Designing a minibinder against a bacterial four-helix bundle protein

The target is a bacterial protein that folds into a bundle of four helices.

Target sequence: MVEGREQENANALAKADALRRRTKKFAIRIIAVFRSLPRSPDAQTLGKQLLRSGTSVAANYRAVCRARSKAEFIARLGIVVEEADETVFWLELLTETGIVRPERANDLLKEANELVAIFGASLRTSKRGTNDSIDQ

Our starting binder has 91 residues: QLEDFFRLFLADDDDDDDDDDNDLYDAFELFALYILFFGPDMSDEELREEFEEFMEDLGGDSLSSRDRRRARRAFRRFLRFRREFLEERRQ

Co-folded model of the target and the binder:
């Protein structure tokens, strides 16, 4: 019975992969922005930061989907929120310094903010759990 | 079944360009996955309270009446599914 339910949950998790696809698409769009940057030292330095944080959102979300405990889920989801928020910051800097035109970044910045909101809501829910003192 | 529940809220596999309706579905998908895999033992009343807090965290007053109705409908379906799922486990 327990084994059958674990298999059902694993099957549901595999089919409920909308955010895995969404964050991967986001990472690909981040890479496209990076490839379009000027070769100046400031653009490249900021671009590398954007690239790391933006692709880390997708990579760490995949780890959330594979979490083996509540503590691991919370820790990994916390990283996802932090990386998404950091990505917002780099996109803002790139646009506010004129390195990237706002027209090129607006949709991606909107997506980054939406991801912060989505993951943040679930992180807050997970931290409010009734057993927060047991395995922490 | 659980597969059917998530199919009602998943975006199309081949559609990458429509994000607005996806925010509600994506957020609820993650919420539901958390509850199913790692959720503490909660009564239906406690889970309803968690869901309302989740909705406040997601957008609060900025969510449209339509989005709120859709989310509550999805939650009621999830709650029925979870009750049946847990009842089967007891037997």

The site spans the target's helical stretches from Arg5 to Arg22 and from Glu114 to Gly129, along with residues between Tyr61 and Leu77. Every structure and outcome here is computed, not measured. Each round mutates the template, meaning the best binder so far. Mutated residues always belong to the binder, and the partners they touch belong to the target.

Q: Loop residue Pro40 rests on the target's Gly129. Does Pro40Arg diminish predicted binding?

A: Yes, it does. The model finds no reliable placement for the variant. Proline's rigidity may help shape this loop.

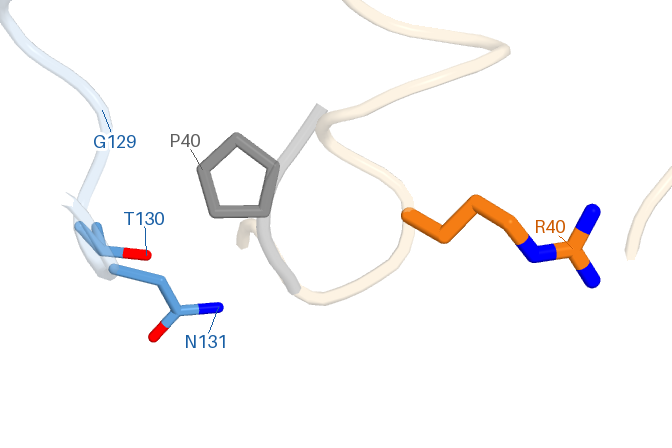
Pro40Arg overlaid on the earlier pose near Gly129, with the old side chain gray, the new one orange and target residues blue. Here and below, any dashes link polar atoms that lie close in one sampled model; the text goes by what most predictions agree on, which may be fewer bonds.

Q: Glu3, in helix 1, lies against the target's Lys15. Is Glu3Tyr predicted to bind more tightly than the template?

A: No, far more weakly. No dependable pose emerges, so contacts cannot tell us why.

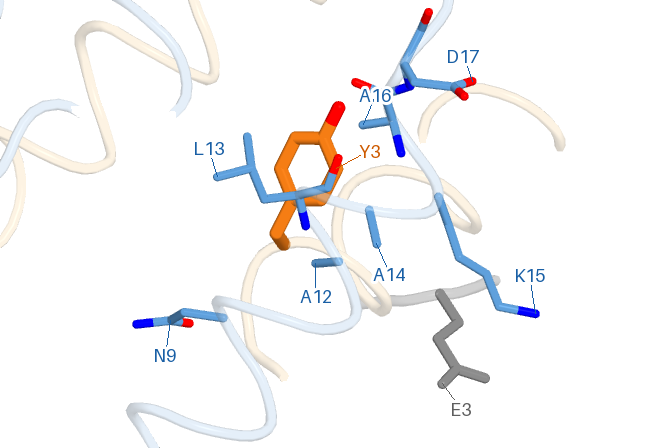
Glu3Tyr overlaid on the earlier pose, near target Ala12, Lys15 and Ala16.

Q: Leu10, in helix 1, grazes the target's Ala18. Is Leu10Gln a stronger or weaker predicted binder?

A: Weaker. Glutamine finds no lasting partner, and elsewhere binder Phe6 gains target Lys15 while binder Pro40 leaves Gly129. Perhaps leucine supports the binder's own fold.

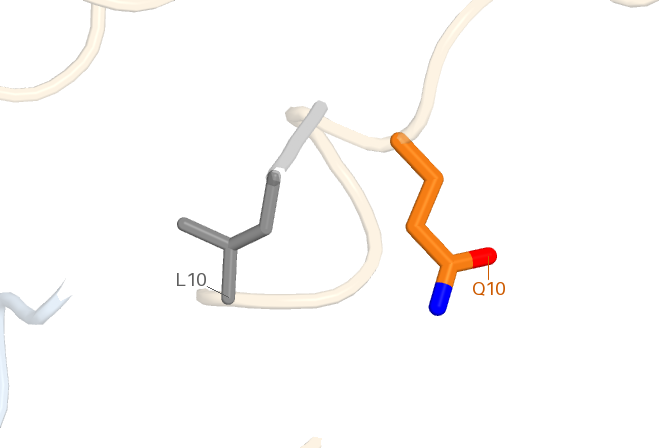
Leu10Gln, with the old binder overlaid on the new pose and no target residue near enough to draw.

Q: Asp23, in helix 2, forms a salt bridge with the target's Arg22 and touches Ile118 and the similarly charged Glu114. Does Asp23Thr diminish predicted binding?

A: No, it greatly enhances it, and this variant becomes the template. Threonine hydrogen-bonds to both Arg22 and Glu114 and still touches Ile118, while binder Leu58 gains target Ala117. A neutral hydroxyl probably suits this spot because it can serve both charges without repelling either.

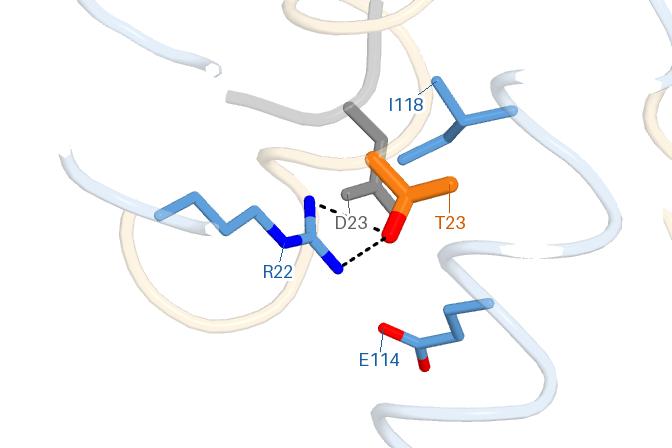
Asp23Thr with target Arg22, Glu114 and Ile118.

Q: Ala27, in helix 2, sits against the target's Ile118. Is Ala27Val expected to bind more tightly?

A: No, much more weakly, and its placement is uncertain. There may be no room for a branched side chain, and valine also favors helices less than alanine does.

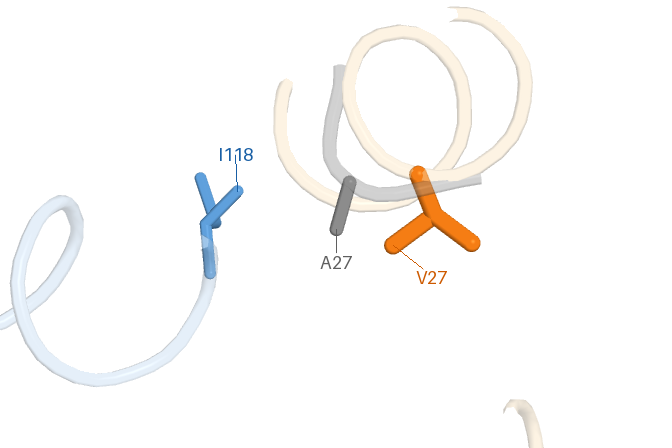
Ala27Val beside target Ile118.

Q: Leu30, in helix 2, nestles among the target's Leu19, Tyr61, Phe73, Leu77, Phe119 and Ser122. Is Leu30Gly stronger or weaker in the prediction?

A: Far weaker. Glycine only brushes Leu19 and Ser122, presumably leaving a hydrophobic pocket empty and loosening the helix.

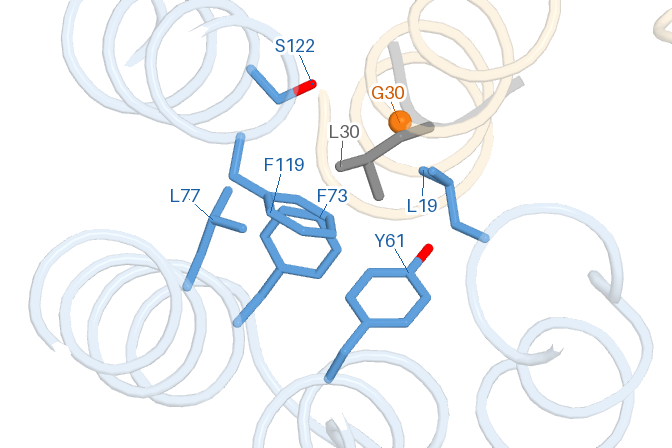
Leu30Gly amid target Leu19, Tyr61, Phe73, Leu77, Phe119 and Ser122.

Q: Gly39, in the loop after helix 2, has no regular target partner. Does Gly39Phe diminish modelled binding?

A: Yes, severely. The model cannot settle on a pose. A bulky ring may be hard to accommodate among the template's neighboring side chains.

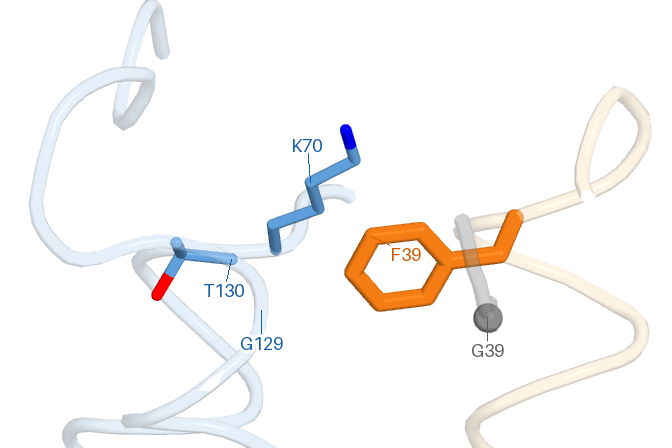
Gly39Phe near target Lys70, Gly129 and Thr130.

Q: Phe38, in helix 2, touches the target's Leu13, Ala67, Ser69, Lys70 and Phe73. Glu50, in helix 3, pairs with Arg128, and Arg89, in helix 4, hydrogen-bonds to Asn9 near the positive Arg5. Do Phe38Ile, Glu50Ile and Arg89Glu together tighten predicted binding?

A: No, it is far weaker, with no trustworthy pose. Losing the ring or the salt bridge could matter, but we cannot separate these mutations.

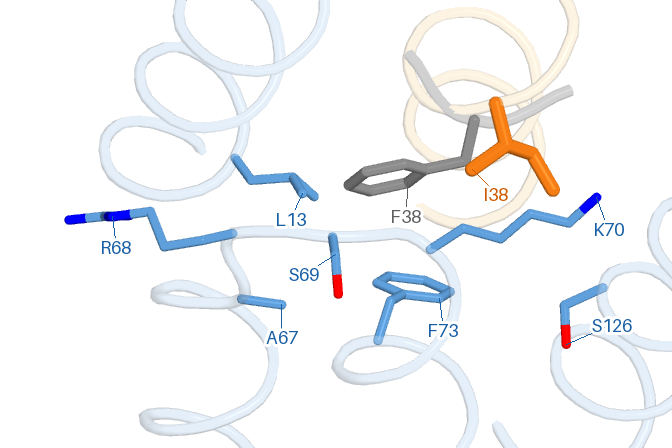
Phe38Ile among target Leu13, Ala67, Ser69, Lys70 and Phe73.

Q: In helix 2, Leu30 and Phe38 have the partners just described, and Phe37 touches the target's Asn9 and Ala12. Do Leu30Phe, Phe37Met and Phe38Met make a stronger or weaker predicted binder?

A: Much weaker, again without a reliable pose. All remain hydrophobic, which suggests that shape matters too, though none can be blamed individually.

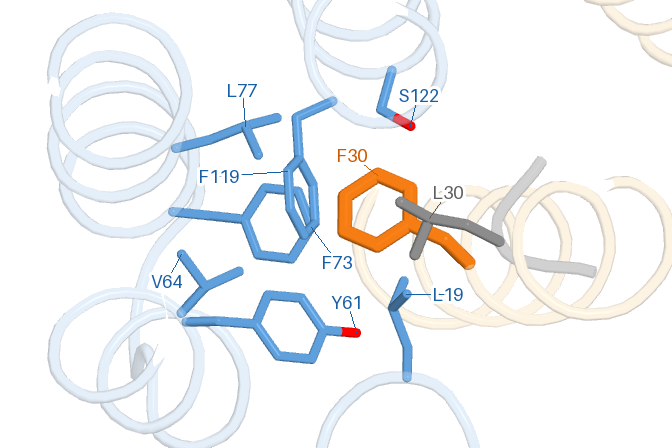
Leu30Phe amid target Leu19, Tyr61, Phe73 and Phe119.

Q: Phe54, in helix 3, covers the target's Ala121. Does Phe54Leu diminish computed binding?

A: Yes, sharply. Leucine still reaches Ala121, but binder Phe38 loses target Ala67, binder Pro40 loses Gly129, and binder Asp57 loses its backbone hydrogen bond with Arg124. A large ring may help brace the surrounding interface.

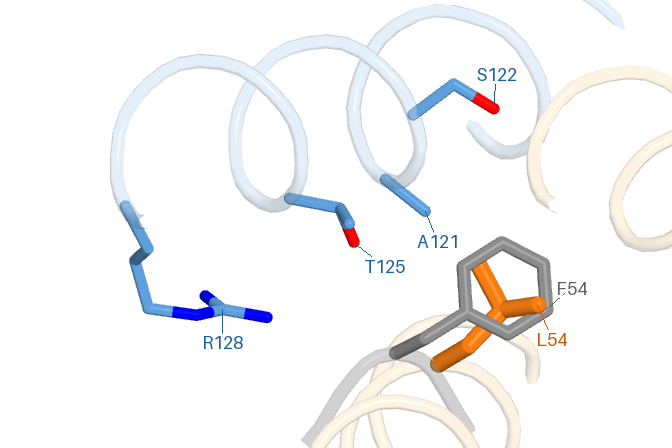
Phe54Leu near target Ala121, Ser122, Thr125 and Arg128.

Q: Glu29, in helix 2, touches the target's Ala16. Is Glu29Asp predicted to bind more tightly?

A: No, far more weakly. Aspartate gains a salt bridge to Lys15, but binder Leu30, Leu33 and Phe38 lose target Tyr61, Ala16 and Leu13, respectively. The shorter side chain, less suited to helices, may unsettle the packing along helix 2.

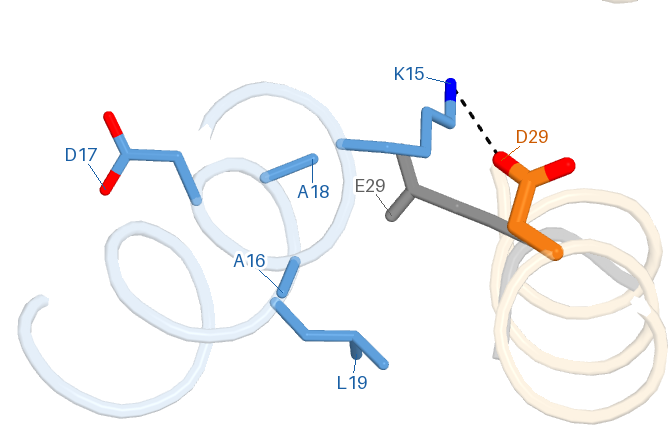
Glu29Asp near target Lys15, Ala16 and Leu19.

Q: Asp57, in helix 3, touches the target's Ala121, bridges to Arg124 and Arg128, and shares a backbone hydrogen bond with Arg124. Is Asp57Ala stronger or weaker in the model?

A: Far weaker. Alanine still touches Ala121 and Arg124, but the salt bridges and hydrogen bond vanish. These arginines seem to need an acidic partner.

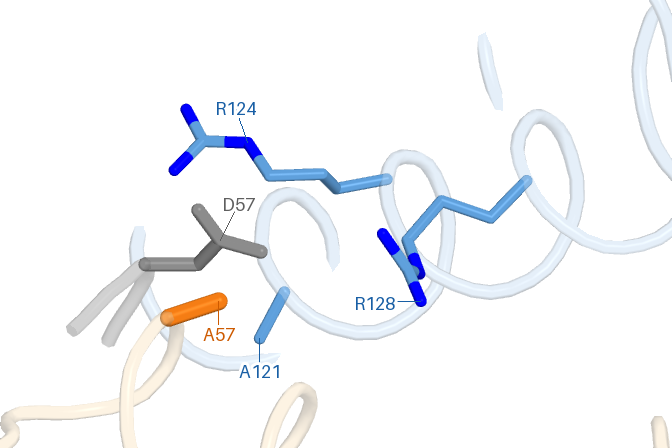
Asp57Ala with target Ala121, Arg124 and Arg128.

Q: Tyr34, in helix 2, touches the target's Lys70, Phe73, Thr125 and Ser126, hydrogen-bonding to the Ser126 backbone. Loop residues Ala11 and Gly39 have no regular partners. Do Ala11Gly, Tyr34Ile and Gly39Phe together diminish predicted binding?

A: No, it is about unchanged, and we keep the template. Gly11 stays unengaged, Ile34 meets Phe73, Ser122, Thr125 and Ser126, and Phe39 reaches Lys70, Ser126 and Arg128. Since Gly39Phe fares badly alone, its companions apparently compensate, perhaps because isoleucine frees space for the ring.

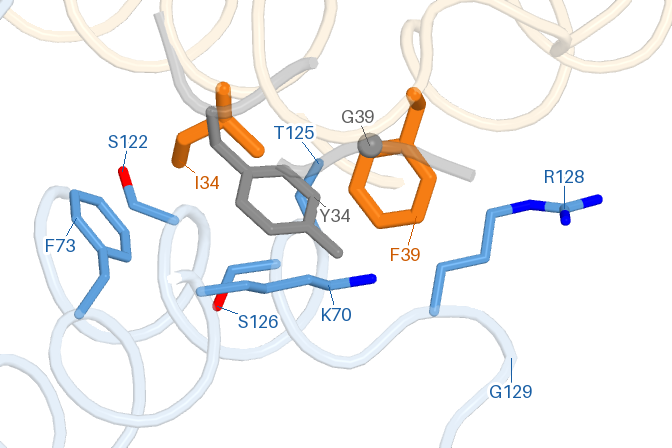
Tyr34Ile and Gly39Phe near target Lys70, Phe73, Ser126 and Arg128.

Q: Take Tyr34 again, with its ring on the target's Phe73 and its hydrogen bond to Ser126. Is Tyr34Met expected to bind more tightly?

A: No, more weakly. Methionine touches Phe73, Ser122 and Thr125 but gives up Lys70 and Ser126. Unlike the previous variant, this one has no Phe39 to cover them, which may explain the difference.

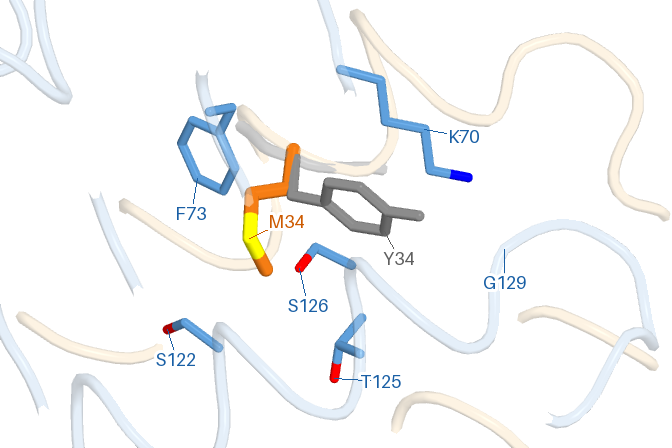
Tyr34Met near target Lys70, Phe73, Ser122, Thr125 and Ser126.

Q: In helix 2, Leu33 touches the target's Leu13 and Ala16, and Phe37 touches Asn9 and Ala12. Arg89, in helix 4, bonds to Asn9 near Arg5. Do Leu33Arg, Phe37Val and Arg89Phe make a stronger or weaker predicted binder?

A: Neither; it is about on par, so the template stays. Arg33 bridges to Asp17 and hydrogen-bonds to the Leu13 backbone, Val37 loses steady contact, and Phe89 meets Glu6. Gains and losses plausibly cancel.

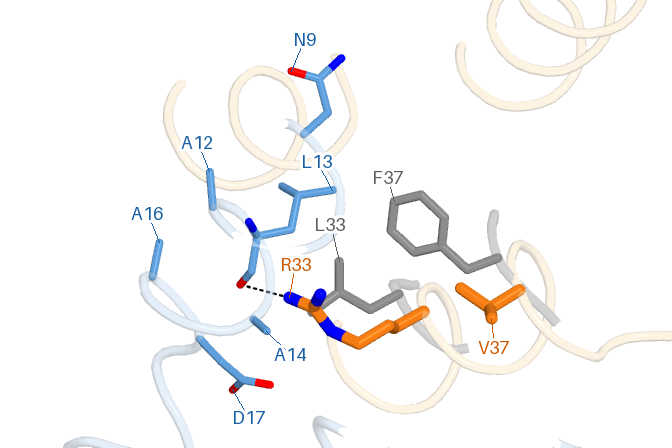
Leu33Arg and Phe37Val near target Asn9, Ala12, Leu13 and Asp17.

Q: Tyr34 spans the target's Lys70, Phe73, Thr125 and Ser126. Does Tyr34Asn diminish predicted binding?

A: Yes, greatly. Asparagine touches Phe73 and hydrogen-bonds to Ser126, but loses Lys70 and Thr125. A hydrogen bond apparently cannot replace the nonpolar bulk that tyrosine, isoleucine and methionine offer.

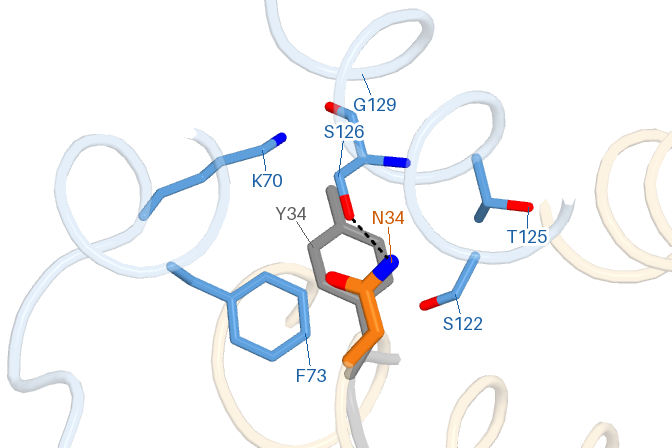
Tyr34Asn near target Lys70, Phe73, Thr125 and Ser126.

Q: Along helix 2, Thr23 bonds to the target's Arg22 and Glu114, Glu29 touches Ala16, and Leu30 fills the pocket by Leu19. Do Thr23Ile, Glu29Gln and Leu30Ala tighten modelled binding?

A: No, it is far weaker, and no convincing pose appears. Removing the hydroxyl and underfilling the pocket are both plausible causes, but neither is isolated here.

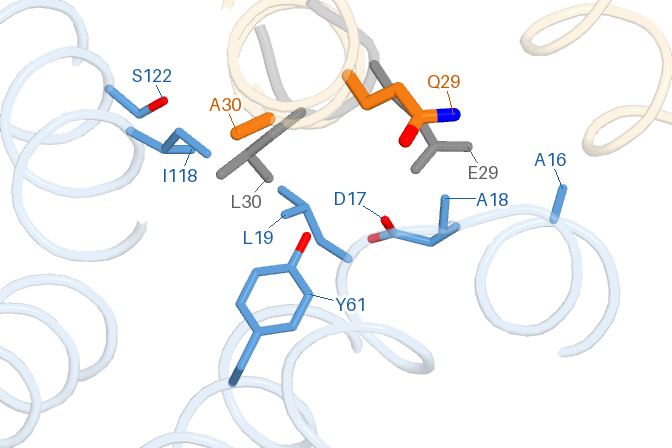
Leu30Ala and Glu29Gln near target Ala16, Leu19, Tyr61 and Ser122.

Q: Asp26, in helix 2, touches the target's Leu19 and bridges to Arg22. In helix 3, Glu50 pairs with Arg128 and Phe54 covers Ala121. Do Asp26Leu, Glu50Met and Phe54Trp make a stronger or weaker predicted binder?

A: Weaker. Leu26 touches Ala18 and Leu19, Met50 meets Thr125, and Trp54 keeps Ala121. The new packing probably fails to repay the lost salt bridges.

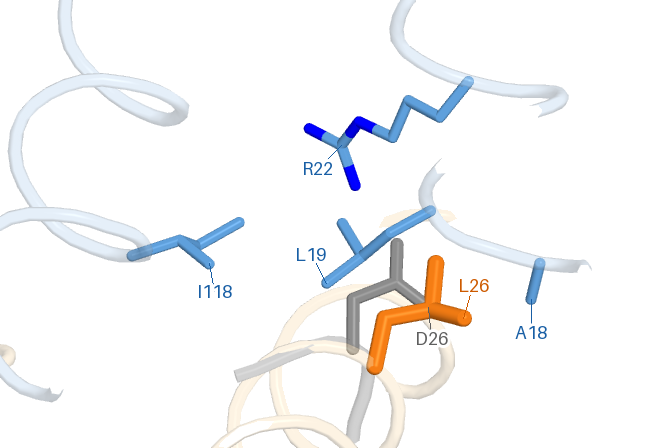
Asp26Leu near target Ala18, Leu19, Arg22 and Ile118.

Q: Glu3 lies against the target's Lys15, Phe54 covers Ala121, and the binder's own Arg68, in helix 4, has no regular partner. Do Glu3Met, Phe54Trp and Arg68Lys diminish predicted binding?

A: No, they enhance it, giving a new template. Neither Met3 nor Lys68 holds a target contact, Trp54 stays on Ala121, and binder Phe31 gains a backbone hydrogen bond with target Ser122. The contacts do not reveal which mutation helps. Evidently, though, tryptophan can be accommodated, and losing the Lys15 contact is unlikely to explain Glu3Tyr by itself.

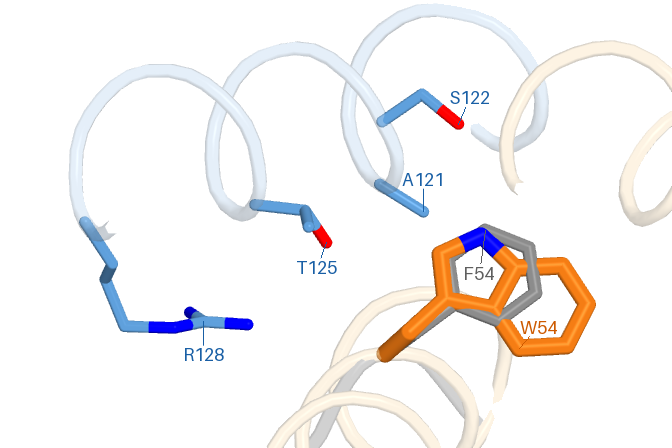
Phe54Trp near target Ala121, Ser122, Thr125 and Arg128.

The best design overall carries Glu3Met, Asp23Thr, Phe54Trp and Arg68Lys. It is predicted to bind far better than the starting design, with a confidently modelled interface.

Final sequence: QLMDFFRLFLADDDDDDDDDDNTLYDAFELFALYILFFGPDMSDEELREEFEEWMEDLGGDSLSSRDKRRARRAFRRFLRFRREFLEERRQ

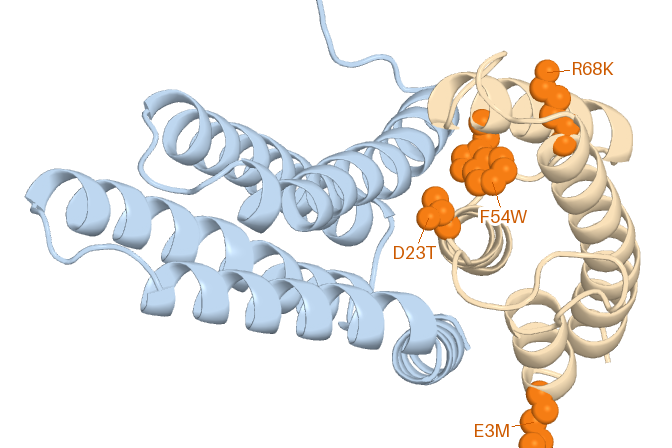
The final complex, with the target pale blue, the binder pale orange and side chains that differ from the start as orange spheres.

What, then, does this target want? The predictions favor a closely fitted hydrophobic face on binder helix 2: small Ala27 against target Ile118, Leu30 in the pocket lined by Leu19, Phe73 and Phe119, and nonpolar bulk at position 34, with tyrosine beating both single substitutions. Binder Phe38 also packs broadly, though it is only tested alongside other mutations. On helix 3, they favor a large aromatic at position 54 over target Ala121.

Around that core, the predictions favor matching the target's charges: neutral Thr23 between Arg22 and Glu114, and acidic Asp57 facing Arg124 and Arg128. Binder Asp26 and Glu50 look worth keeping too, on less direct evidence. They disfavor an acid at position 23 beside target Glu114, emptying the Leu30 pocket, enlarging Ala27, shortening Glu29, and introducing Tyr3, Gln10, Arg40 or Phe39 on its own. A new salt bridge or hydrogen bond offers no assurance of better predicted binding when the packing around it is lost.